Designing a minibinder for a phage head-tail connector protein

The target is a phage gp6-like head-tail connector protein from Bacillota.

Target sequence: MTVTDQVIAQAQQLAGDDQESELLNLLCRAAVSTLTAQLREDFTPESCREDFVTAASLYALSQWQRGRQSGLLREFKAGDLTLKSADGGSVSPEILREQAQELLRPYCKGAFSFRGV

Starting binder sequence: SRFRFRGDPEALFPVPVPVDEGAEEMEYEYVFTYPPSYSKDDGLRNALRFRRYMKRVLRERGWELVRLIVEIGPDEDGNVVVTYTVRARRRPPQ

Backbone model:
């Protein structure tokens, strides 16, 4: 399974039971491209796969959630982390981007920020 | 070997991370109870902060985080209970 396929699968899981859409898939591919470009030269998406996949899926979902409500998944698995929420609820786009940035900060160039990406 | 801890909702850290010198594996359980205002934003932020903290502390002691499960849900009173279950193993010597 490629990193991109893994990001798409995880983003769909996080989006909940929404029907698959070409937009979410395109946002995932764009997130992979954008975040790959931010990595320092000694890292690839594969070399930090778990953090990269999680960050890219959160970034894609932050763009997907513009102008809509989406719930946190009942169960979300990403490498060593499993997050379960009994009632679903939603996480704001700003927090999704913040956490994507925090996950990738050790692997990225300089003062990387999604606001100025 | 197992360790259980009830956390202080006003301070996620520090939490104790005892290691059993004679064990190859540890399991930890940390339970925090928050008011109903505790949000999913808080939950995601804290889950990732907790992961980073545990990975660092375990690594400093020659252990590694194998799995972190974070469970968020209401109790009978409507408060938000967050349970972190951590499995760790002793790192091989280098």
């Amino acid at each position: 399974m490629t990193v991109t396929d893994q990001v798409i699968a995880q983003a769909q899981q996080l989006a909940g039971d929404d029907q698959e859409s070409e937009l979410l898939n395109l946002l995932c591919r764009a997130a992979v491209s954008t975040l790959t470009a931010q990595l320092r030269e000694d890292f690839t998406p594969e070399s930090c796969r778990e953090d990269f996949v999680t960050a890219a899926s959160l970034y894609a979902l932050s763009q997907w959630q513009r102008g809509r409500q989406s719930g946190l998944l009942r169960e979300f698995k990403a490498g060593d982390l499993t997050l379960k929420s009994a009632d679903g609820g939603s996480v704001s786009p700003e927090i999704l981007r913040e956490q994507a940035q925090e996950l990738l900060r050790p692997y990225c160039k300089g003062a990387f920020s999604f606001r100025g990406v | 070997s197992r360790f259980r801890f009830r956390g202080d909702p006003e301070a996620l850290f520090p939490v104790p991370v005892p290691v059993d010198e004679g064990a190859e594996e540890m399991e930890y359980e940390y339970v925090f109870t928050y008011p109903p205002s505790y949000s999913k934003d808080d939950g995601l932020r804290n889950a990732l902060r907790f992961r980073r903290y545990m990975k660092r502390v375990l690594r400093e002691r020659g252990w590694e985080l194998v799995r972190l499960i974070v469970e968020i849900g209401p109790d009978e009173d409507g408060n938000v209970v967050v349970t972190y279950t951590v499995r760790a193993r002793r790192r091989p010597p280098q």

All structures and binding changes here come from a prediction model's view of each variant, not from measurement.

Following I72V, how does the binder compare with the starting design, our first baseline? It is predicted to bind worse. The substitution shortens a side chain on the binder's third strand, but neither version docks reliably, so contacts cannot explain the loss.

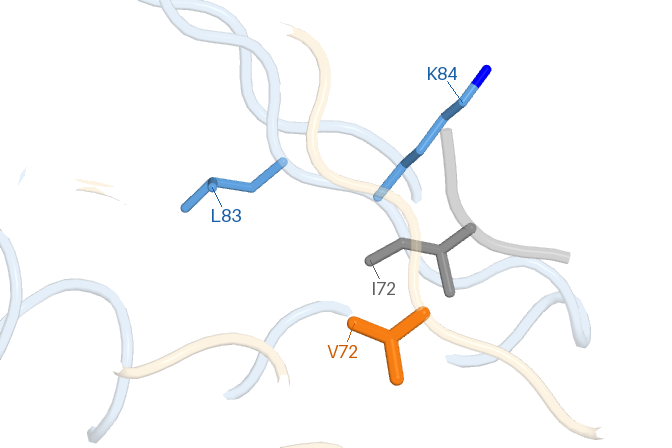
I72V near target L83 and K84, with the old side chain in gray, the new one in orange and target residues in blue. These views use one predicted model apiece and draw its polar contacts as dashes; a bond that most other predictions lack is treated as absent in the text.

True or false: the R45D variant would outperform the baseline? False, it is expected to underperform. This reverses a charge on the binder's first helix, and the binding position remains uncertain.

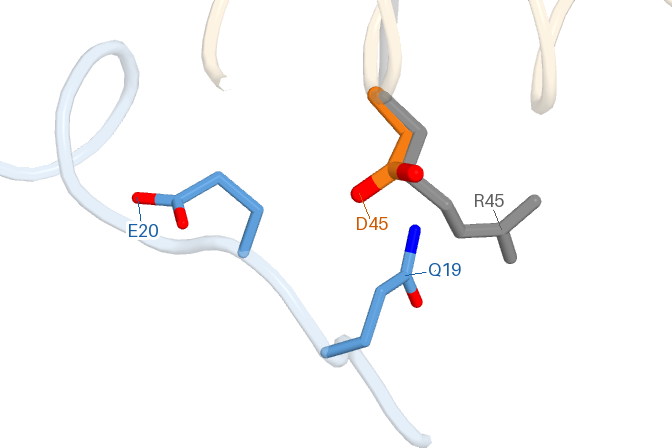
R45D near target Q19 and E20, with the old binder laid onto the new pose.

R45Y: keep or toss? Toss; predicted binding worsens. An aromatic ring at the same helix position also fails to settle the binder on the target, so the arginine stays.

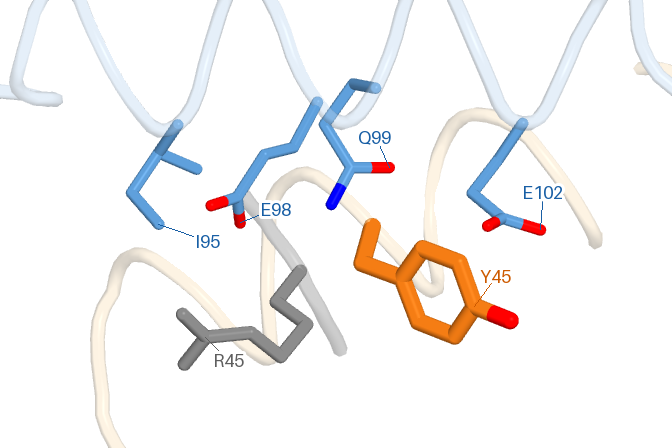
R45Y with target I95, E98, Q99 and E102.

How does the binder fare with A47R? It is modelled to bind worse than the baseline. A long, charged side chain replaces a small one on the first helix, with no dependable pose to show why that hurts.

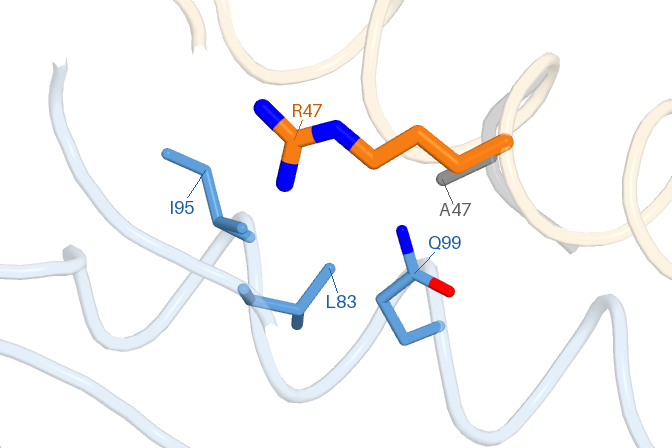
A47R near target L83, I95 and Q99, with the old binder superimposed on the new pose.

True or false: P74T would beat the baseline? True, it is predicted to bind better, and it becomes the new baseline. The binder now docks with confidence, although its T74 makes no consistent target contact. Proline lacks a backbone NH and often disrupts sheets, so replacing it may help the third strand take a shape suited to binding.

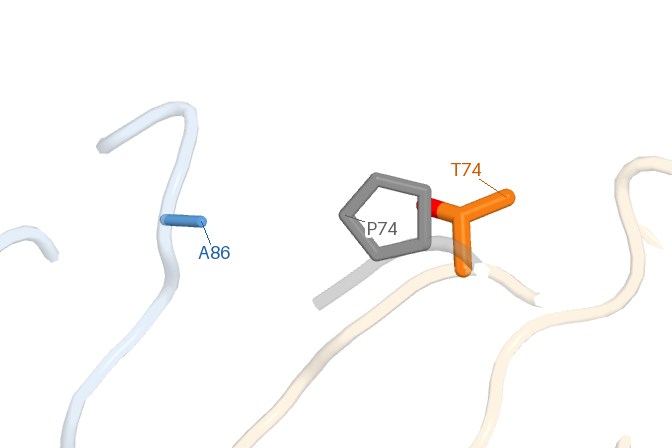
P74T beside target A86.

R52K: keep or toss, binding-wise? Toss; computed binding worsens sharply. R52, on the binder's first helix, only grazes target E102, yet with lysine the reliable pose disappears. Positive charge alone seems insufficient, though so light a contact hardly explains so large a drop.

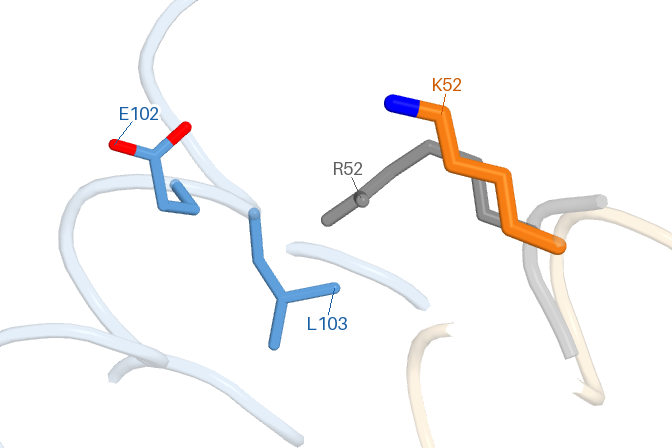
R52K with target E102 and L103.

Following A47V, how does the binder compare with the baseline? It is predicted to bind comparably, so alanine stays. Binder A47 rests on target L83, whereas valine reaches target L81 and L96 and makes a backbone hydrogen bond to Q99. Binder L44 and L48 also gain bonds to that glutamine, but binder K40 and D41 lose contacts with the target. The gains and losses may cancel.

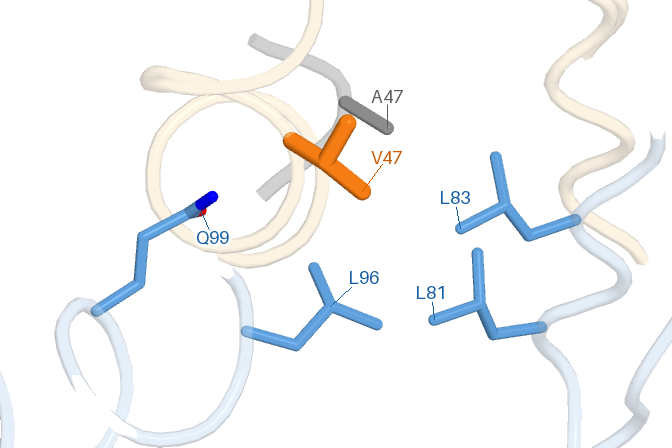
A47V among target L81, L83, L96 and Q99.

True or false: the L48A variant would outperform the baseline? True, by a large predicted margin, and it is carried forward. Leucine at this first-helix position lies against target L81 and Q99. Alanine instead sits against target E102 and L103, and the backbones of binder R45, A47 and A48 all gain hydrogen bonds to target Q99. The smaller side chain probably lets the helix seat more snugly, outweighing contacts lost by binder K40 and D41.

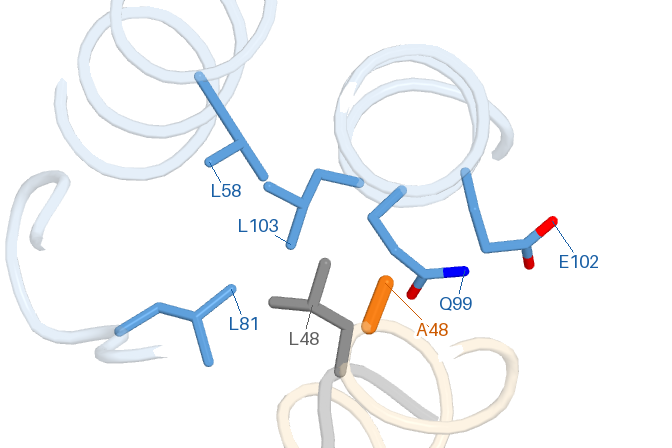
L48A with target L58, L81, Q99, E102 and L103.

I69V: keep or toss? Either; predicted binding is about the same, and the baseline retains isoleucine. Both side chains lie across target T82 and K84 from the binder's third strand. Both are beta-branched and suit a strand, so the extra methyl group appears dispensable.

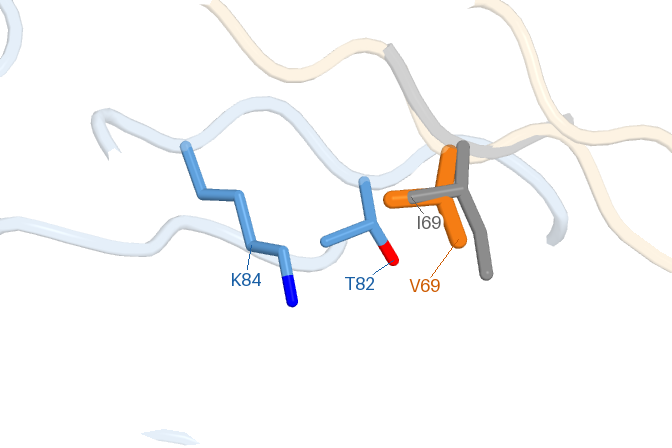
I69V beside target T82 and K84.

How does L68V compare with the baseline? It is expected to bind worse. Either residue joins the third strand to target D80 and T82 through backbone hydrogen bonds and touches target L81. With valine, however, target D80 loses its salt bridge to binder K55 and its contact with binder L65. Leucine's longer reach may help hold the surrounding interface in place.

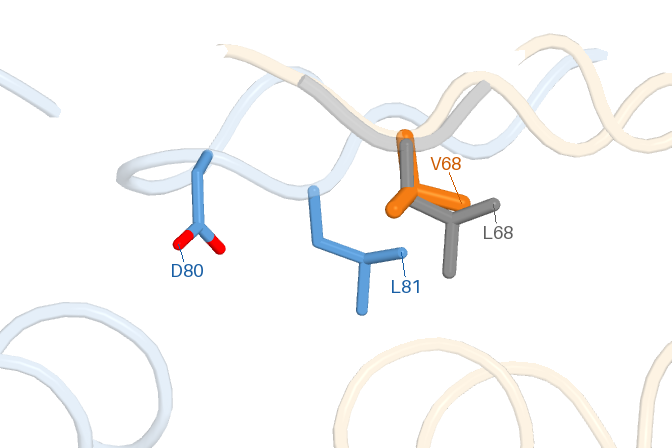
L68V beside target D80 and L81.

True or false: N46E would improve on the baseline? False, the two roughly tie in the prediction, and asparagine stays. Both residues merely brush target Q99 from the first helix, which may be why the added charge matters little.

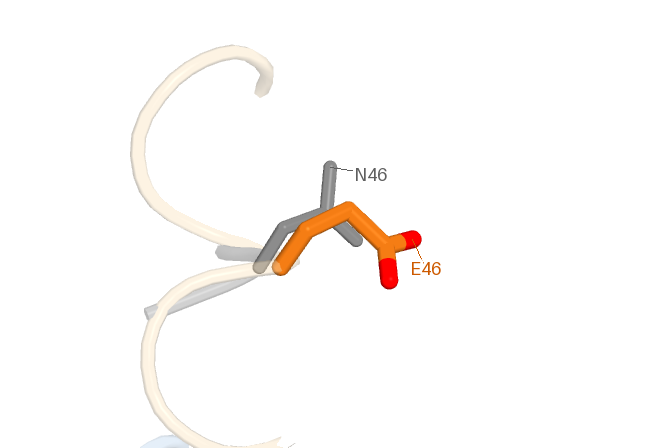
N46E on the binder, with no target residue close enough to draw.

D41F: keep or toss? Toss; modelled binding worsens. Binder D41, early in the first helix, leans on target I95, while phenylalanine lies against target S92 instead. A bulky, nonpolar ring is plausibly a poor partner for that small, polar loop residue.

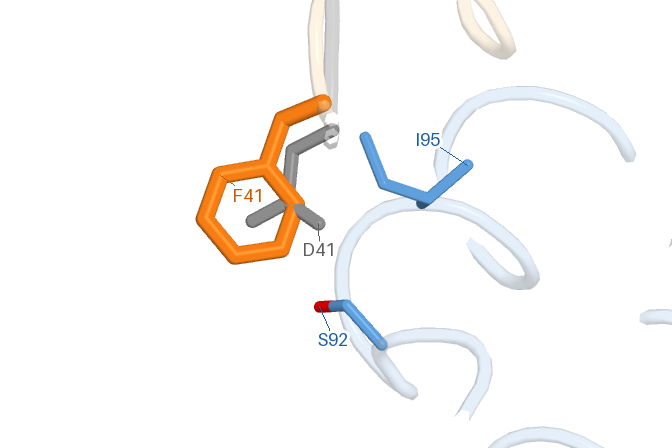
D41F with target S92 and I95.

With L48A now in place, how does A47V compare with the baseline? It is predicted to bind better, and it joins the baseline. Valine preserves the backbone hydrogen bond to target Q99 and adds hydrophobic contact with target L81. Binder D41 gains hydrogen bonds to target S92 and binder L44 reaches target I95, though binder R45 and R49 give up some packing. The same substitution tied beside L48, so its benefit appears to depend on having a small neighbor.

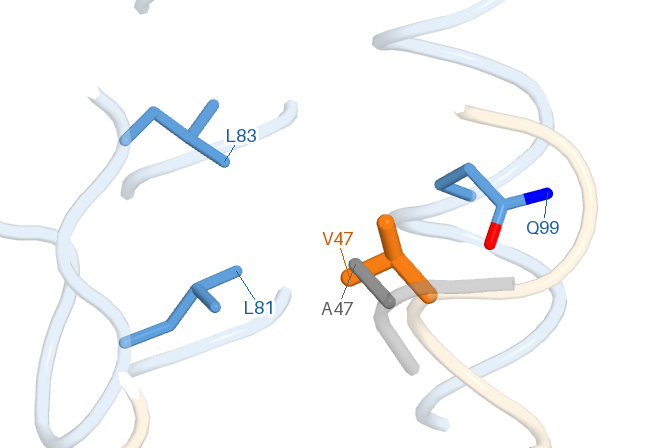
A47V with target L81, L83 and Q99.

True or false: the A48M variant would outperform the baseline? False, it is computed to underperform. Methionine retains alanine's contacts and adds packing against target L81 and Q99, but binder V47 loses its hold on those same residues, and binder R51 comes off target L103. As with leucine, bulk here seems to come at the neighbors' expense.

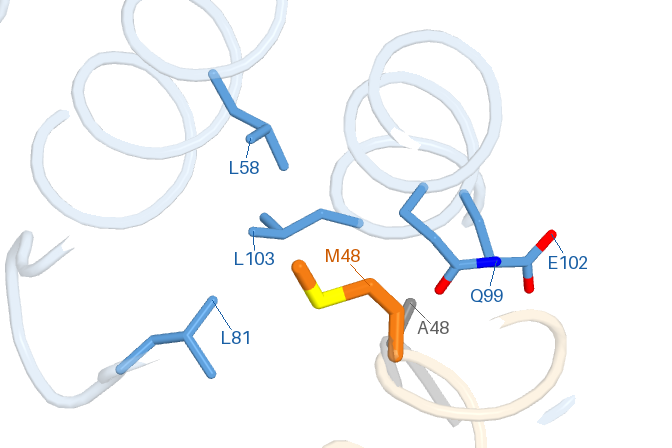
A48M among target L58, L81, Q99, E102 and L103.

D41S: keep or toss? Toss; predicted binding falls steeply. In this baseline, aspartate hydrogen bonds to both the backbone and side chain of target S92 and rests against I95. Serine trades all that for a hydrogen bond to target E98, while binder R45 and V47 lose their backbone bonds to target Q99. The aspartate probably helps align the helix.

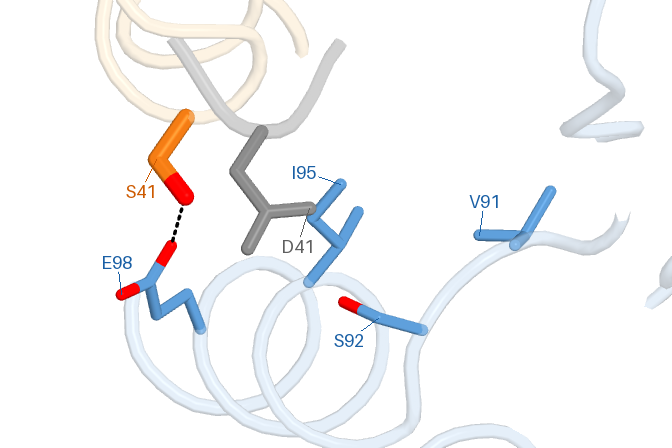
D41S with target V91, S92, I95 and E98.

Following D41L, how does the binder compare with the baseline? It is predicted to bind far worse. Leucine resembles aspartate in shape and touches target E94, I95 and E98, but its side chain cannot hydrogen bond to S92. Binder L44 also loses target V91, and binder V47 loses target L81. Taken with phenylalanine and serine, this suggests that the carboxylate itself matters.

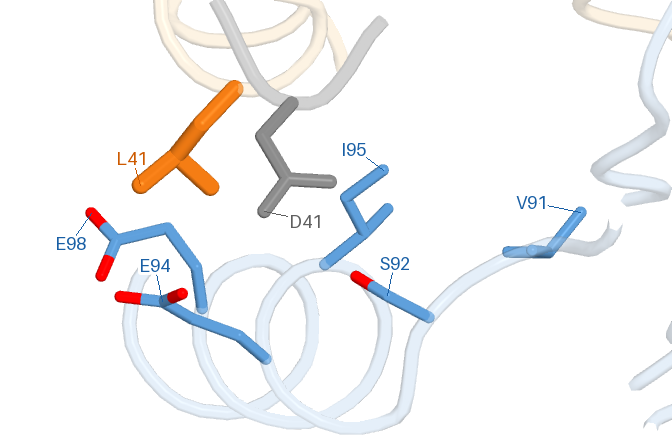
D41L with target V91, S92, E94, I95 and E98.

True or false: Y28Q would beat the baseline? False, the two are expected to bind about equally, so tyrosine stays. This position is on the binder's second strand, where neither residue makes lasting contact with the target.

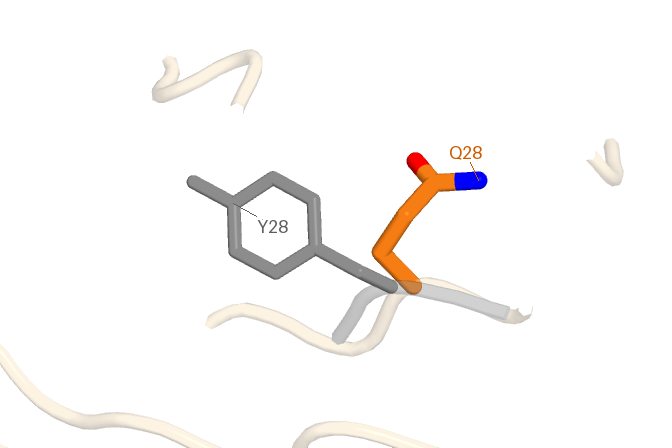
Y28Q on the binder, with no target residue near enough to show.

R52W: keep or toss? Toss; computed binding worsens. Binder R52 now forms a salt bridge with target E102, hydrogen bonds to its backbone and lies against P106. Tryptophan touches target D51, P106 and Y107 and bonds to the backbone of L103, but cannot supply the salt bridge. Binder K55 also loses its bridges to target E50 and D51. The extra packing apparently does not repay the lost charge pairing.

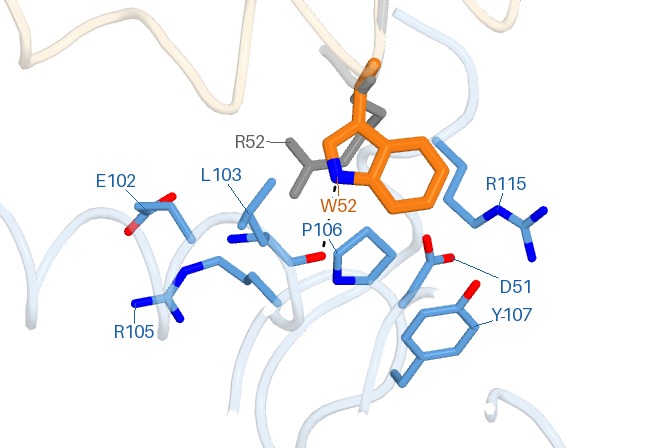
R52W among target residues including D51, E102, L103, P106 and Y107.

The best design overall is A47V/L48A/P74T, which has a confidently modelled interface and is predicted to bind far better than the start.

Its sequence is: SRFRFRGDPEALFPVPVPVDEGAEEMEYEYVFTYPPSYSKDDGLRNVARFRRYMKRVLRERGWELVRLIVEIGTDEDGNVVVTYTVRARRRPPQ

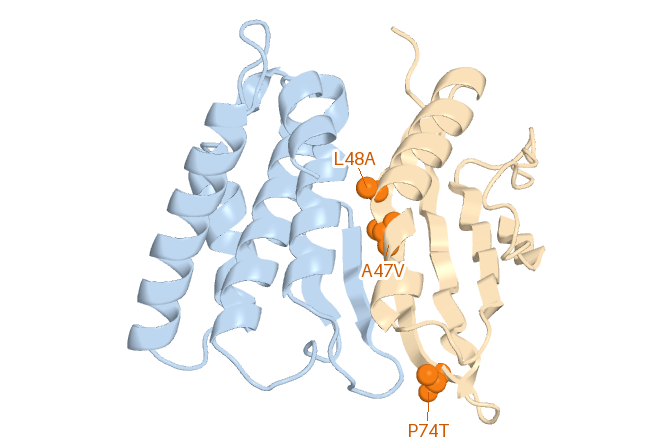
The final complex, with the target in pale blue, the binder in pale orange and the side chains of A47V/L48A/P74T as orange spheres.

The predictions favor a binder that grips this target with a strand and a helix. Along the strand, binder L68, V70 and I72 pair backbone to backbone with the target from D80 to A86. Leucine is preferred to valine at binder position 68, while 69 accepts isoleucine or valine. Threonine is preferred to proline at 74, and in the final model it hydrogen bonds to target D87.

On the binder's helix, the predictions favor a small alanine at 48, close to target Q99, E102 and L103, together with a compact hydrophobic valine at 47 to reach target L81. Around them, aspartate at 41 bonds to target S92, leucine at 44 covers target V91 and I95, and arginine at 52 pairs with target E102. Binder K40, R51 and K55, which no variant tests, supply positive charge to the target's acidic E50, D51, D80 and D87. The main things to avoid are bulk at binder position 48, serine or hydrophobic residues at 41, and lysine or tryptophan at 52.